# Changing a minibinder against BenM

The target is the HTH-type transcriptional regulator BenM from Clostridia.

Target sequence: MNLYHLRYFSTLAHIEHYTKAADILAITQPSLSYAISTLEEELGVKLFEKNGRNVTLTKYGKVFLNDVEEVLNRLDSSVNSLKLAGKGEGCIDVAFLRTLGIDFLPKIMRGFLAANPTKKIDFNLYCDKVLTADILNGLKEKKYDLGFCSMIDNEPLIEFIPVARQELVVIVPSDHPLAAKEEVCLEDTIPYKQIIFKKRSGLRHIIDGLFERIGQKPDVAYEIDEDQVAAGFVSNGFGICVAPNIPILQSLNVKILPLVSPSWQRNFYMAMLKNVYHPPVVEAFKKYVIEQAQKEWDYKTS

Starting binder, the first baseline: MTEAQRRRAEELIAIQEELGRRNPGAFAAHLQAVEGLREMREKLAAGTVTDRDLRYFRAVVRITITDFGTAADLDLLERADR

Folding the sequences together gives this model.
């Protein structure tokens, strides 16, 4: 069965005249007649019958036309979608560690979409994987286009580009005595009531360890599960908090103080397969991410 | 330091040492993993390990596994919590 013959059949069915349909198709009438006869011979039925100087569909021709047009429309839709992908439109499959979904990824996606306002770009987001290794396996299986994760040694198929850093800060009310400082050591926090994370939080044990390093215990006012909730209580004067530097802090009435001793930081990377074809929209997003990371990386190191 | 604290420290050290052996470049770039392992070894040798030390180091090991470990490493960590 020939795809050209199916298109010829569809056109003849609508035009109902061999010579006129052949003219529209830019082929000879004998070529059109041969294509239709070949198709009818293969199917073992007549699709057309004479109607004076014209032709009309048989009962079987009508049924076949409906099916043929559905198939051709589905194929043409698929072809058009690929042509749009060639123009930098389409969907980007992104996997990421949950901590990168709080600030980094939403911010960079928003910036990319804002830089491409006339293009139809969508994201599929995958944050159900707990480990970097699982994200990298998804990249190798071509389930994901990009990963935002840590790095792993001996991954020759994967390119890793540093894109983000997680840091701890001390947040205080804007009118707090510490707010006069540019930066703080953890010892500076000891005189003040503090909001800490509950013991089931992984951050709680990290922060407890930092206090242990200075040999002191915080004077705890409240234990809170969530960063946003803790920041809300700090902004309303219930205490100070050692917390990750997250974007909601900028919208609250708090002073953000870099914690310079003891220090804590964690680096994150964009990961993708080397030496494979990537859709133009994926390449455009990759370039945007690299450009934004270079600006922030150069700014912090200067 | 109790016998339970010593055994727990040894278990966590073993997990972290294996992670570092398999991923020496990633481990060296992960400063808290490097420092945490060194500190836990020193405290174990001095017999000064506390429950707070173990909770901190366990949290560092857990982050290390997220960053460059496997599901098998996570299973080992969770069994060691018993």
């Amino acid at each position: 069965m020939n795809l050209y013959h199916l298109r010829y059949f569809s056109t003849l069915a609508h035009i109902e005249h061999y010579t006129k349909a052949a003219d529209i198709l830019a082929i000879t009438q004998p070529s059109l007649s041969y294509a239709i006869s070949t198709l009818e011979e293969e199917l073992g039925v007549k699709l057309f019958e004479k109607n004076g100087r014209n032709v009309t569909l048989t009962k079987y021709g009508k049924v076949f036309l409906n099916d043929v047009e559905e198939v051709l429309n589905r194929l043409d839709s698929s072809v058009n979608s690929l042509k749009l992908a060639g123009k930098g439109e389409g969907c980007i499959d992104v996997a990421f560690l949950r901590t990168l979904g709080i600030d980094f990824l939403p911010k960079i996606m928003r910036g990319f979409l804002a830089a491409n306002p006339t293009k139809k770009i969508d994201f599929n987001l995958y944050c159900d994987k707990v480990l970097t290794a699982d994200i990298l396996n998804g990249l190798k299986e071509k389930k994901y286009d990009l990963g935002f994760c840590s790095m792993i040694d001996n991954e020759p198929l994967i390119e890793f580009i540093p894109v983000a850093r997680q840091e701890l800060v001390v947040i205080v009310p804007s009118d707090h005595p510490l707010a006069a400082k540019e930066e703080v050591c953890l010892e500076d926090t000891i005189p003040y009531k503090q909001i800490i994370f509950k013991k089931r939080s992984g951050l709680r044990h990290i922060i407890d360890g930092l206090f242990e390093r200075i040999g002191q215990k915080p004077d705890v006012a409240y234990e809170i599960d969530e960063d946003q909730v803790a920041a809300g209580f700090v902004s309303n004067g219930f205490g100070i908090c050692v917390a990750p530097n997250i974007p909601i802090l900028q919208s609250l009435n708090v002073k953000i103080l870099p914690l310079v001793s003891p220090s804590w930081q964690r680096n994150f990377y964009m990961a993708m397969l080397k030496n494979v074809y990537h859709p133009p929209v994926v390449e455009a997003f990759k370039k945007y991410v690299i450009e934004q990371a270079q600006k922030e990386w150069d700014y912090k190191t200067s | 330091m109790t016998e339970a604290q010593r055994r727990r420290a040894e278990e966590l050290i073993a997990i972290q040492e294996e992670l570092g052996r398999r991923n020496p470049g990633a481990f060296a770039a992960h400063l808290q993993a490097v420092e945490g392992l060194r500190e836990m070894r020193e405290k174990l040798a001095a017999g000064t390990v506390t429950d707070r030390d173990l909770r901190y180091f366990r949290a560092v090991v857990r982050i290390t596994i997220t960053d460059f470990g496997t599901a098998a490493d996570l299973d080992l960590l969770e069994r060691a919590d018993r």

Every structure and binding effect here is a computed prediction, not a measurement.

## Variant 1: p.Pro24Leu, p.Arg55Lys, p.Asp67Asn, p.Ala71Thr

If these changes are made to the binder, does predicted binding suffer?

Result: Yes, severely, and the baseline stays. In the baseline, binder Asp67 forms a salt bridge with target Arg266, rests against target Ser150 and hydrogen-bonds through its backbone to target Thr132. Binder Arg55 lies against target His205, while binder Pro24 and Ala71 only graze the surface. The variant cannot be placed reliably. Losing the charge at position 67 is a plausible cause, but the other changes may contribute.

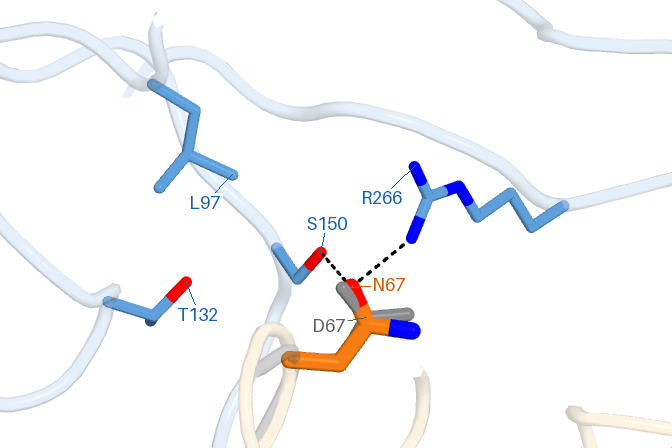
The p.Asp67Asn change, with the old side chain gray, the new one orange, and target Leu97, Thr132, Ser150 and Arg266 blue. Only one of the repeated predictions is pictured each time, with dashes for its possible hydrogen bonds; the text follows the consensus of the predictions, so the two can differ.

## Variant 2: p.Ile65Phe

Would you keep the p.Ile65Phe variant or drop it?

Result: Drop it; predicted binding suffers greatly. Ile65, in the binder's fourth helix, only brushes target Leu131, yet with phenylalanine no dependable complex emerges. So faint a contact does not explain the loss, though the ring might disturb the binder's own packing.

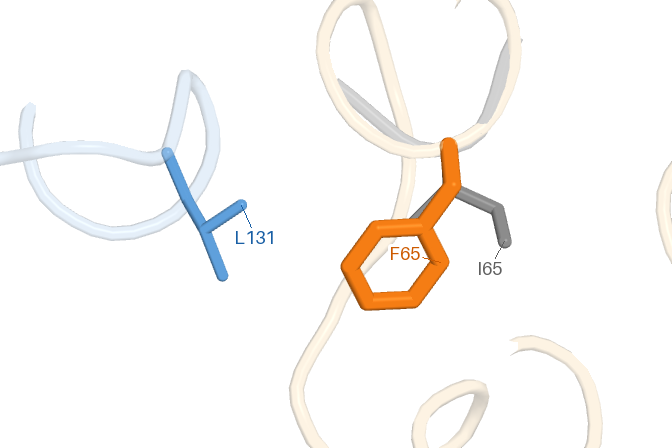
The p.Ile65Phe change beside target Leu131.

## Variant 3: p.Asp67Glu

Is the target predicted to be bound less tightly after p.Asp67Glu?

Result: Yes, far less tightly in the prediction, so the change is discarded. Glutamate keeps the negative charge that suits target Arg266, but the variant finds no convincing bound position. Its extra methylene probably prevents the salt bridge and the backbone bond to target Thr132 from fitting together.

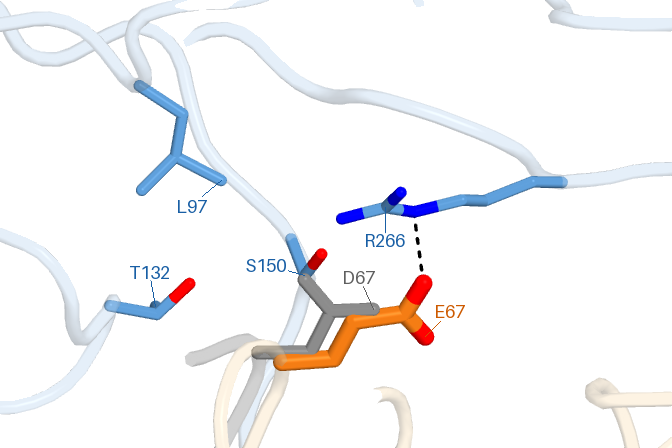
The p.Asp67Glu change among target Leu97, Thr132, Ser150 and Arg266.

## Variant 4: p.Glu35Arg, p.Ala59Phe, p.Thr66Ala, p.Asp73Thr

Can you predict which way these changes shift affinity?

Result: Downward; computed affinity drops, and the baseline stands. Beforehand, binder Ala59 meets target Ile206, binder Thr66 meets target Leu97, and binder Glu35 skims target Arg213. Binder Asp73 has no lasting contact. The variant's placement is uncertain, so crowding at 59, lost packing at 66 and charge repulsion at 35 all remain possible causes.

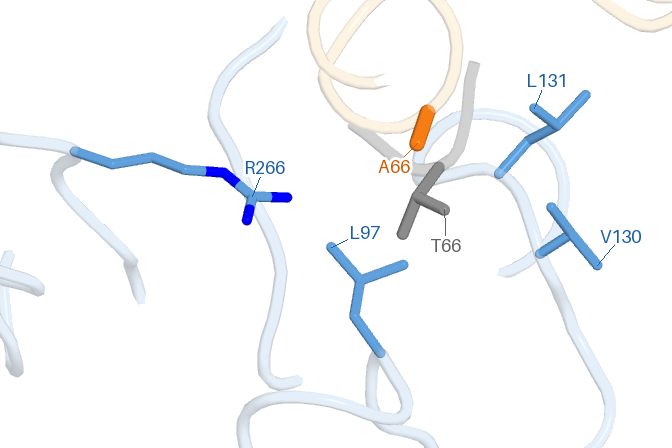
The p.Thr66Ala change with target Leu97, Val130, Leu131 and Arg266.

## Variant 5: p.Tyr56Ser

If p.Tyr56Ser is made, does modelled binding suffer?

Result: No, modelled binding improves, and this becomes the baseline. Binder Tyr56 lies across target Ile206 and Gly209 and hydrogen-bonds to target Arg213. Serine instead bonds to the backbone of target His205. Elsewhere, binder Glu39 settles against target Arg213, while binder Asn23 loses its hydrogen bond to target Asp153. The new contacts may outweigh the loss of the ring.

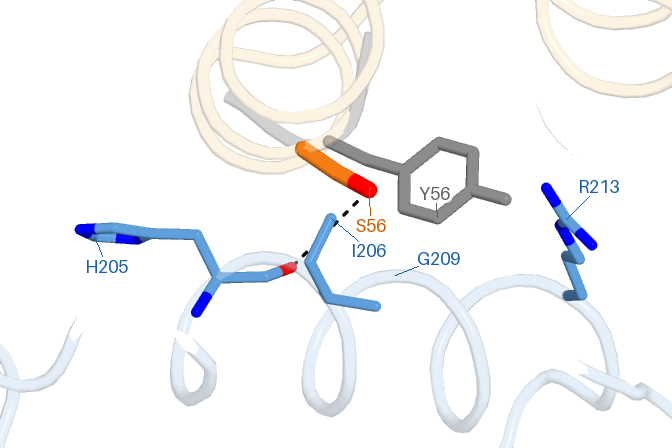
The p.Tyr56Ser change near target His205, Ile206, Gly209 and Arg213.

## Variant 6: p.Thr66Ala

Would you keep or drop p.Thr66Ala on its own?

Result: Drop it; predicted binding suffers. Alanine preserves the binder's backbone hydrogen bonds to target Thr132 but no longer reaches target Leu97. This suggests that side-chain packing matters here even when the backbone is anchored.

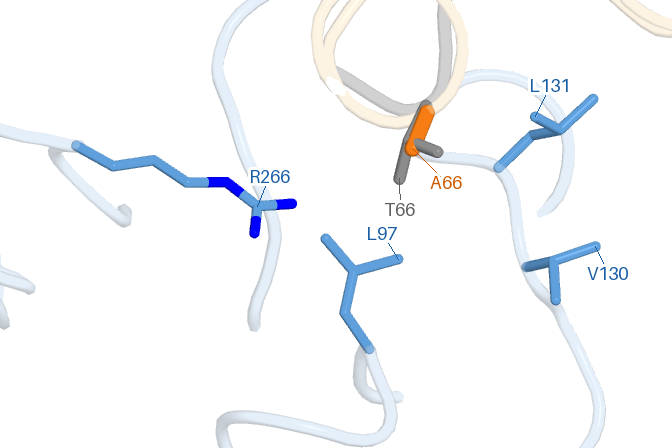
The p.Thr66Ala change near target Leu97, Val130, Leu131 and Arg266.

## Variant 7: p.Gly25Ala, p.Asp53Ser, p.Asp67Trp

Is the target expected to be bound less tightly after these changes?

Result: Yes, binding is expected to be much weaker, and none is kept. Replacing binder Asp53 removes a negative charge near target Glu212, and binder Gly25 bonds to target Asp153 only through its backbone. Tryptophan at 67, however, is bulky and cannot form the salt bridge to target Arg266. It is the likeliest culprit, though there is no trustworthy complex to inspect.

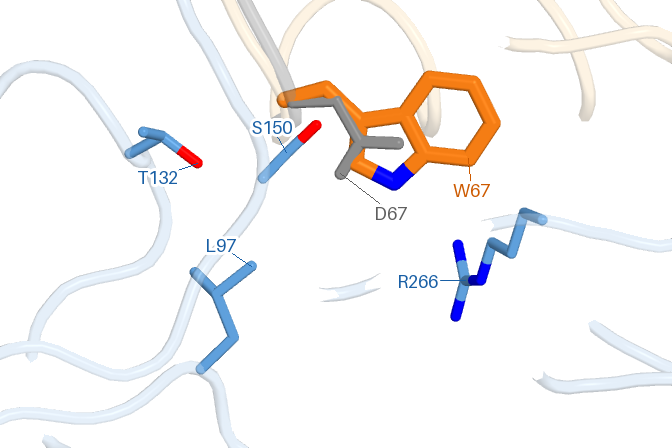
The p.Asp67Trp change with target Leu97, Thr132, Ser150 and Arg266.

## Variant 8: p.Gly25Arg, p.Ser56Tyr, p.Thr66Ile, p.Phe68Ile

In which direction do you predict these changes move affinity?

Result: Upward; predicted affinity rises, and all four enter the baseline. Binder Ile66 keeps the backbone bonds to target Thr132 and covers target Val130 as well as Leu97, a good match for a branched hydrophobic side chain. The restored binder Tyr56 lies along target Ile206, Gly209 and Arg213, hydrogen-bonding to the last. Binder Arg25 retains the backbone bond to target Asp153, and binder Ile68 still meets target Ile152.

Binder Asn23 regains its bond to target Asp153, while binder Glu39 loses its packing against target Arg213. Better hydrophobic contact at 66 is a reasonable explanation, but no change is isolated.

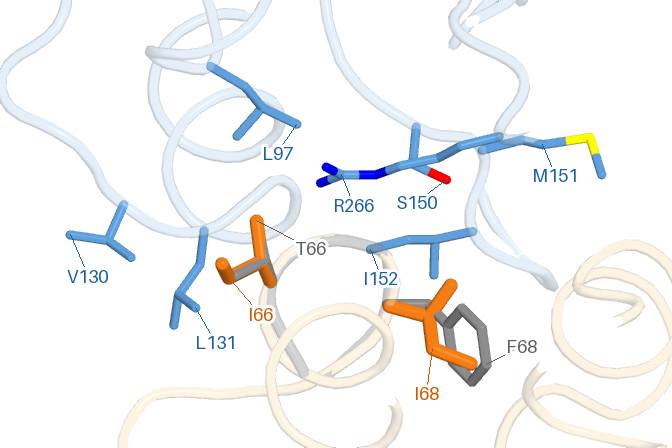
The p.Thr66Ile and p.Phe68Ile changes with target residues including Leu97, Val130 and Ile152.

## Variant 9: p.His30Asn

If p.His30Asn is introduced, does computed binding suffer?

Result: Yes, computed binding weakens, so the baseline stays. His30, in a binder loop, lightly touches target Ser150, whereas asparagine finds no stable partner. A salt bridge between binder Glu35 and target Arg213 also disappears, hinting that the loop influences the neighbouring helix.

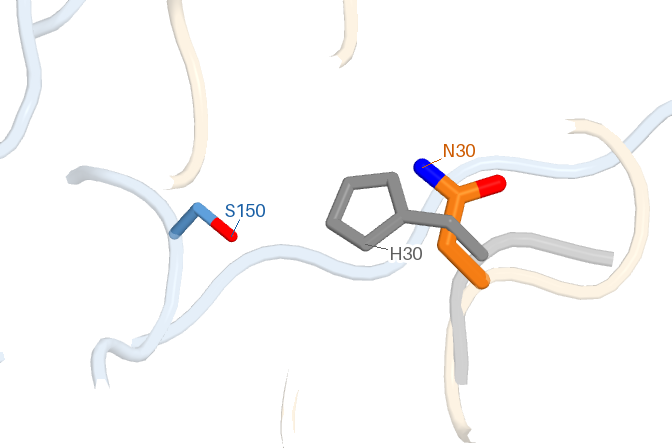
The p.His30Asn change beside target Ser150.

## Variant 10: p.Glu11Ala

Would you keep the p.Glu11Ala variant or drop it?

Result: Either way; predicted binding hardly shifts, and the baseline retains glutamate. Position 11 sits in the binder's first helix, where neither side chain makes lasting contact with the target.

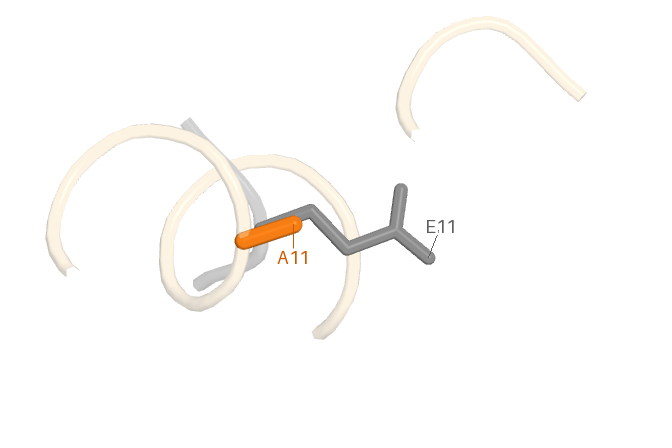
The p.Glu11Ala change, with no target residue near enough to draw.

## Variant 11: p.Val60Ala

Is the target predicted to be held less tightly after p.Val60Ala?

Result: Yes, the predicted hold is weaker, and valine stays. Both side chains only graze target Ile206, so the contacts do not explain the drop. Valine may help support the binder's fourth helix.

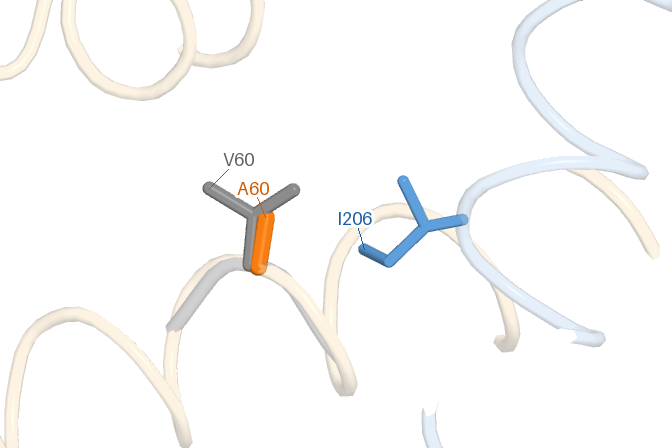
The p.Val60Ala change beside target Ile206.

## Variant 12: p.Glu11Ala, p.Asn23Gln, p.Ala71Ser

Which way do you predict affinity shifts with these changes?

Result: Neither way; modelled affinity is about the same, and the baseline stands. Like asparagine, binder Gln23 rests against target Asp153 and bonds to its backbone, so this loop seems to accept either amide. Binder Ala11 makes no stable contact, and binder Ser71 still just brushes target Leu131. Binder Leu74 gains packing against that leucine without evident net benefit.

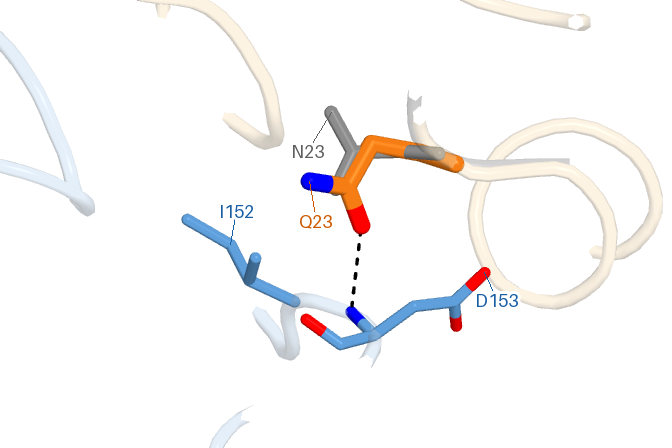
The p.Asn23Gln change near target Ile152 and Asp153.

## Variant 13: p.His30Asn, p.Ala71Ser, p.Ala80Leu

If these changes are made together, does predicted binding suffer?

Result: No, predicted binding improves, and all three join the baseline. Binder Asn30 now hydrogen-bonds to the backbone of target Asn267. The backbone of binder Ala29 also bonds to that residue, and binder Leu31 pairs backbone to backbone with target Gln265. These bonds plausibly outweigh the lost salt bridge from binder Glu35 to target Arg213.

Since p.His30Asn alone is unfavorable, its companions appear to matter. The contacts do not show how: binder Ser71 only skims target Leu131, and binder Leu80 has no regular target partner.

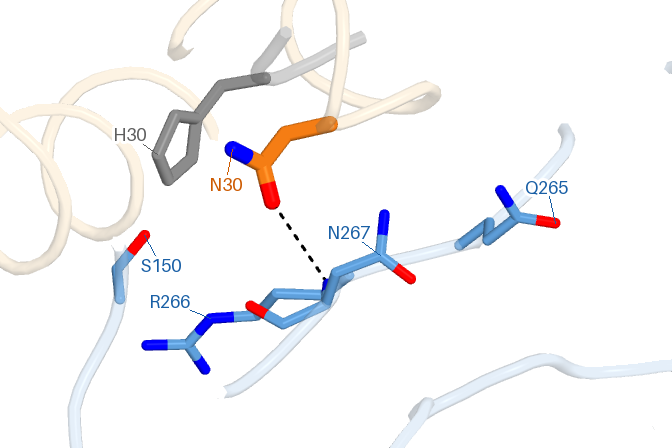
The p.His30Asn change with target Ser150, Gln265, Arg266 and Asn267.

## Variant 14: p.Pro24Arg, p.Ala29Val, p.Asn30Gln, p.Asp67Glu

Would you keep this combination or drop it?

Result: Drop it; computed binding suffers badly. No reliable bound arrangement is found. Binder Pro24 is peripheral, but binder Ala29 and Asn30 both bond to target Asn267, and larger side chains could disturb them. Because p.Asp67Glu is very damaging alone in variant 3, it may be enough to account for this loss.

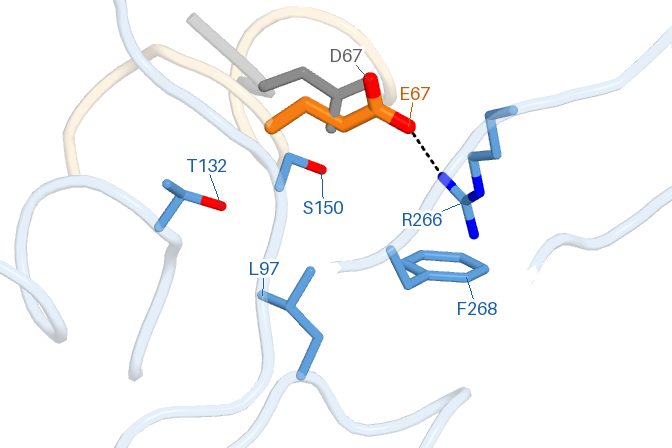
The p.Asp67Glu change among target Leu97, Thr132, Ser150, Arg266 and Phe268.

## Variant 15: p.Ile63Trp

Is the target expected to be bound less tightly after p.Ile63Trp?

Result: Yes, expected binding is far weaker, and isoleucine stays. Binder Ile63 nestles against target Trp264 and Arg266. Tryptophan keeps the former but trades the latter for target His205, Ile206 and Gly209, hydrogen-bonding to the histidine. Binder Asp67 gains a bond to target Ser150, yet binder residues 29 to 31 lose theirs to target Gln265 and Asn267. The large ring probably shifts the binder, gaining local contacts at the loop's expense.

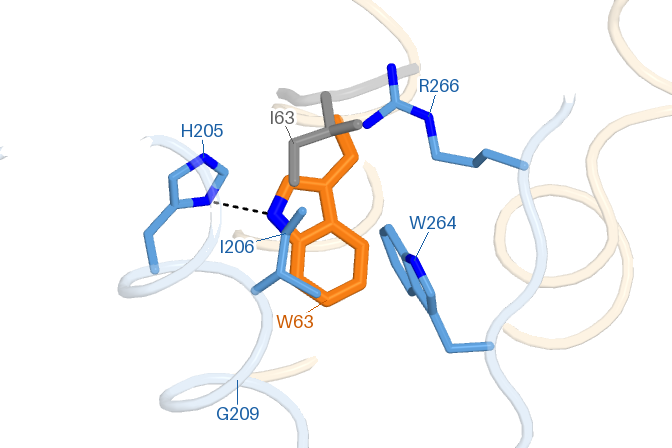
The p.Ile63Trp change with target His205, Ile206, Gly209, Trp264 and Arg266.

## Variant 16: p.Asn23Gly, p.Arg25Phe, p.Tyr56Arg

Can you predict the direction in which these changes shift affinity?

Result: Steeply downward in the prediction, so the baseline stays. Binder Tyr56 lies against target Gly209, Leu210 and Arg213, where an arginine might be repelled. Glycine at 23 removes a side chain that bonds to target Asp153, which binder Arg25 holds through its backbone. With the variant's position unresolved, the blame cannot be divided.

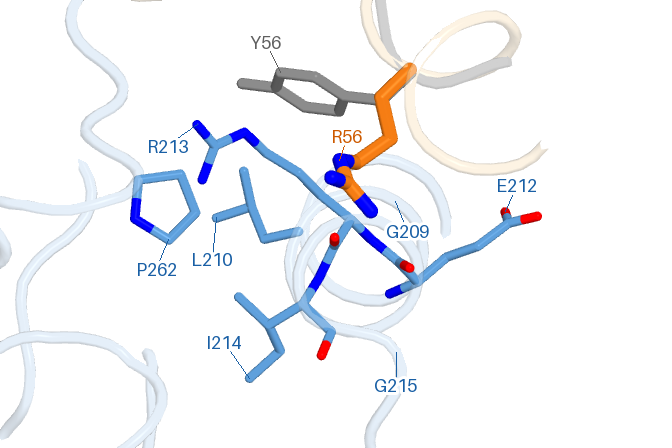
The p.Tyr56Arg change, with the variant laid onto the earlier design's pose, near target residues including Gly209, Leu210, Glu212 and Arg213.

## Variant 17: p.Arg25Leu, p.Ala26Pro, p.Ala29Ser, p.Gln32Ile

If these changes are made, does modelled binding suffer?

Result: Yes, modelled binding falls sharply, and none is kept. Binder Leu25 preserves its backbone bond to target Asp153. Binder Pro26 spreads across target Met151, Ile152 and Asp153 but loses its own bond to that aspartate, as expected for a residue with no backbone NH. Binder Ile32 still meets target Trp264 but cannot make glutamine's bond to target Gln265.

Binder residues 29 to 31 also release target Gln265 and Asn267. Binder Arg52 gains a salt bridge to target Glu212, and binder Tyr56 reaches target Ile206, but these gains apparently cannot replace the hydrogen bonds.

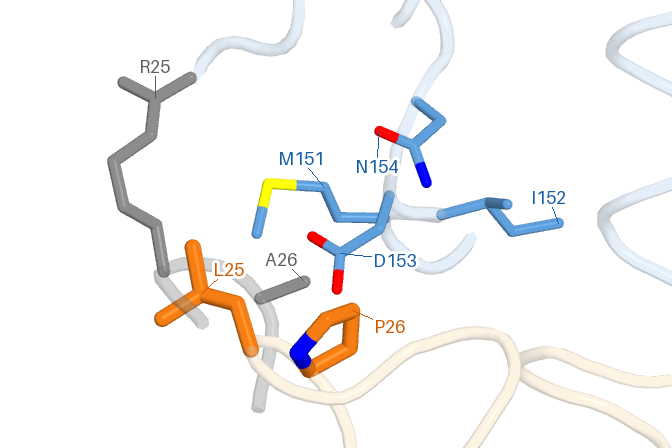
The p.Ala26Pro and p.Arg25Leu changes beside target Met151, Ile152, Asp153 and Asn154.

## The final design

The best design is variant 13, predicted to bind far better than the start. It carries p.Gly25Arg, p.His30Asn, p.Thr66Ile, p.Phe68Ile, p.Ala71Ser and p.Ala80Leu.

Final binder: MTEAQRRRAEELIAIQEELGRRNPRAFAANLQAVEGLREMREKLAAGTVTDRDLRYFRAVVRITIIDIGTSADLDLLERLDR

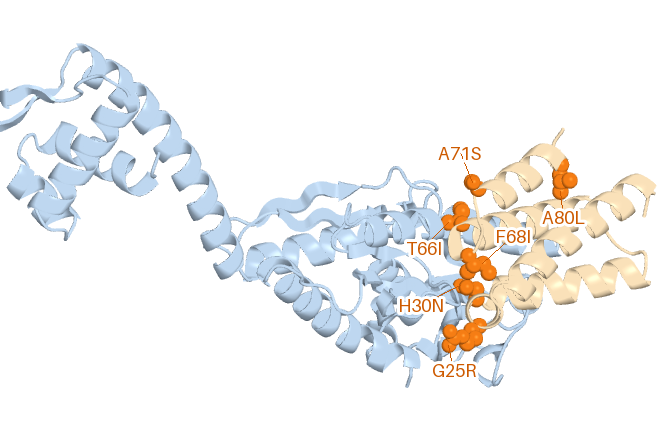
The whole final complex, with the target pale blue, the binder pale orange and side chains that differ from the start as orange spheres.

## What this target wants from a binder

The predictions favor an interface built on the binder's fourth helix, with aspartate at 67 facing target Arg266. Every variant replacing it fares far worse, even with glutamate. Around it they favor medium-sized hydrophobic side chains: isoleucine at 63 against target Trp264 and Arg266, at 66 against target Leu97 and Val130, and at 68 against target Ile152, although the last two are introduced only alongside other changes. Position 56 is more open: the final design has tyrosine against target Arg213, but serine does better in the direct comparison.

The predictions also favor hydrogen bonds from binder positions 23, 25 and 26 to target Asp153, and from positions 29 to 32 to target Gln265 and Asn267. Amide side chains suit 23, 30 and 32, with the benefit of binder Asn30 depending on its context. Many of these bonds use backbone atoms, so preserving local shape probably matters.

The predictions argue against bulky rings at binder positions 63 and 65, against trimming 60 or 66 to alanine and, less certainly, against proline at 26 or arginine at 56.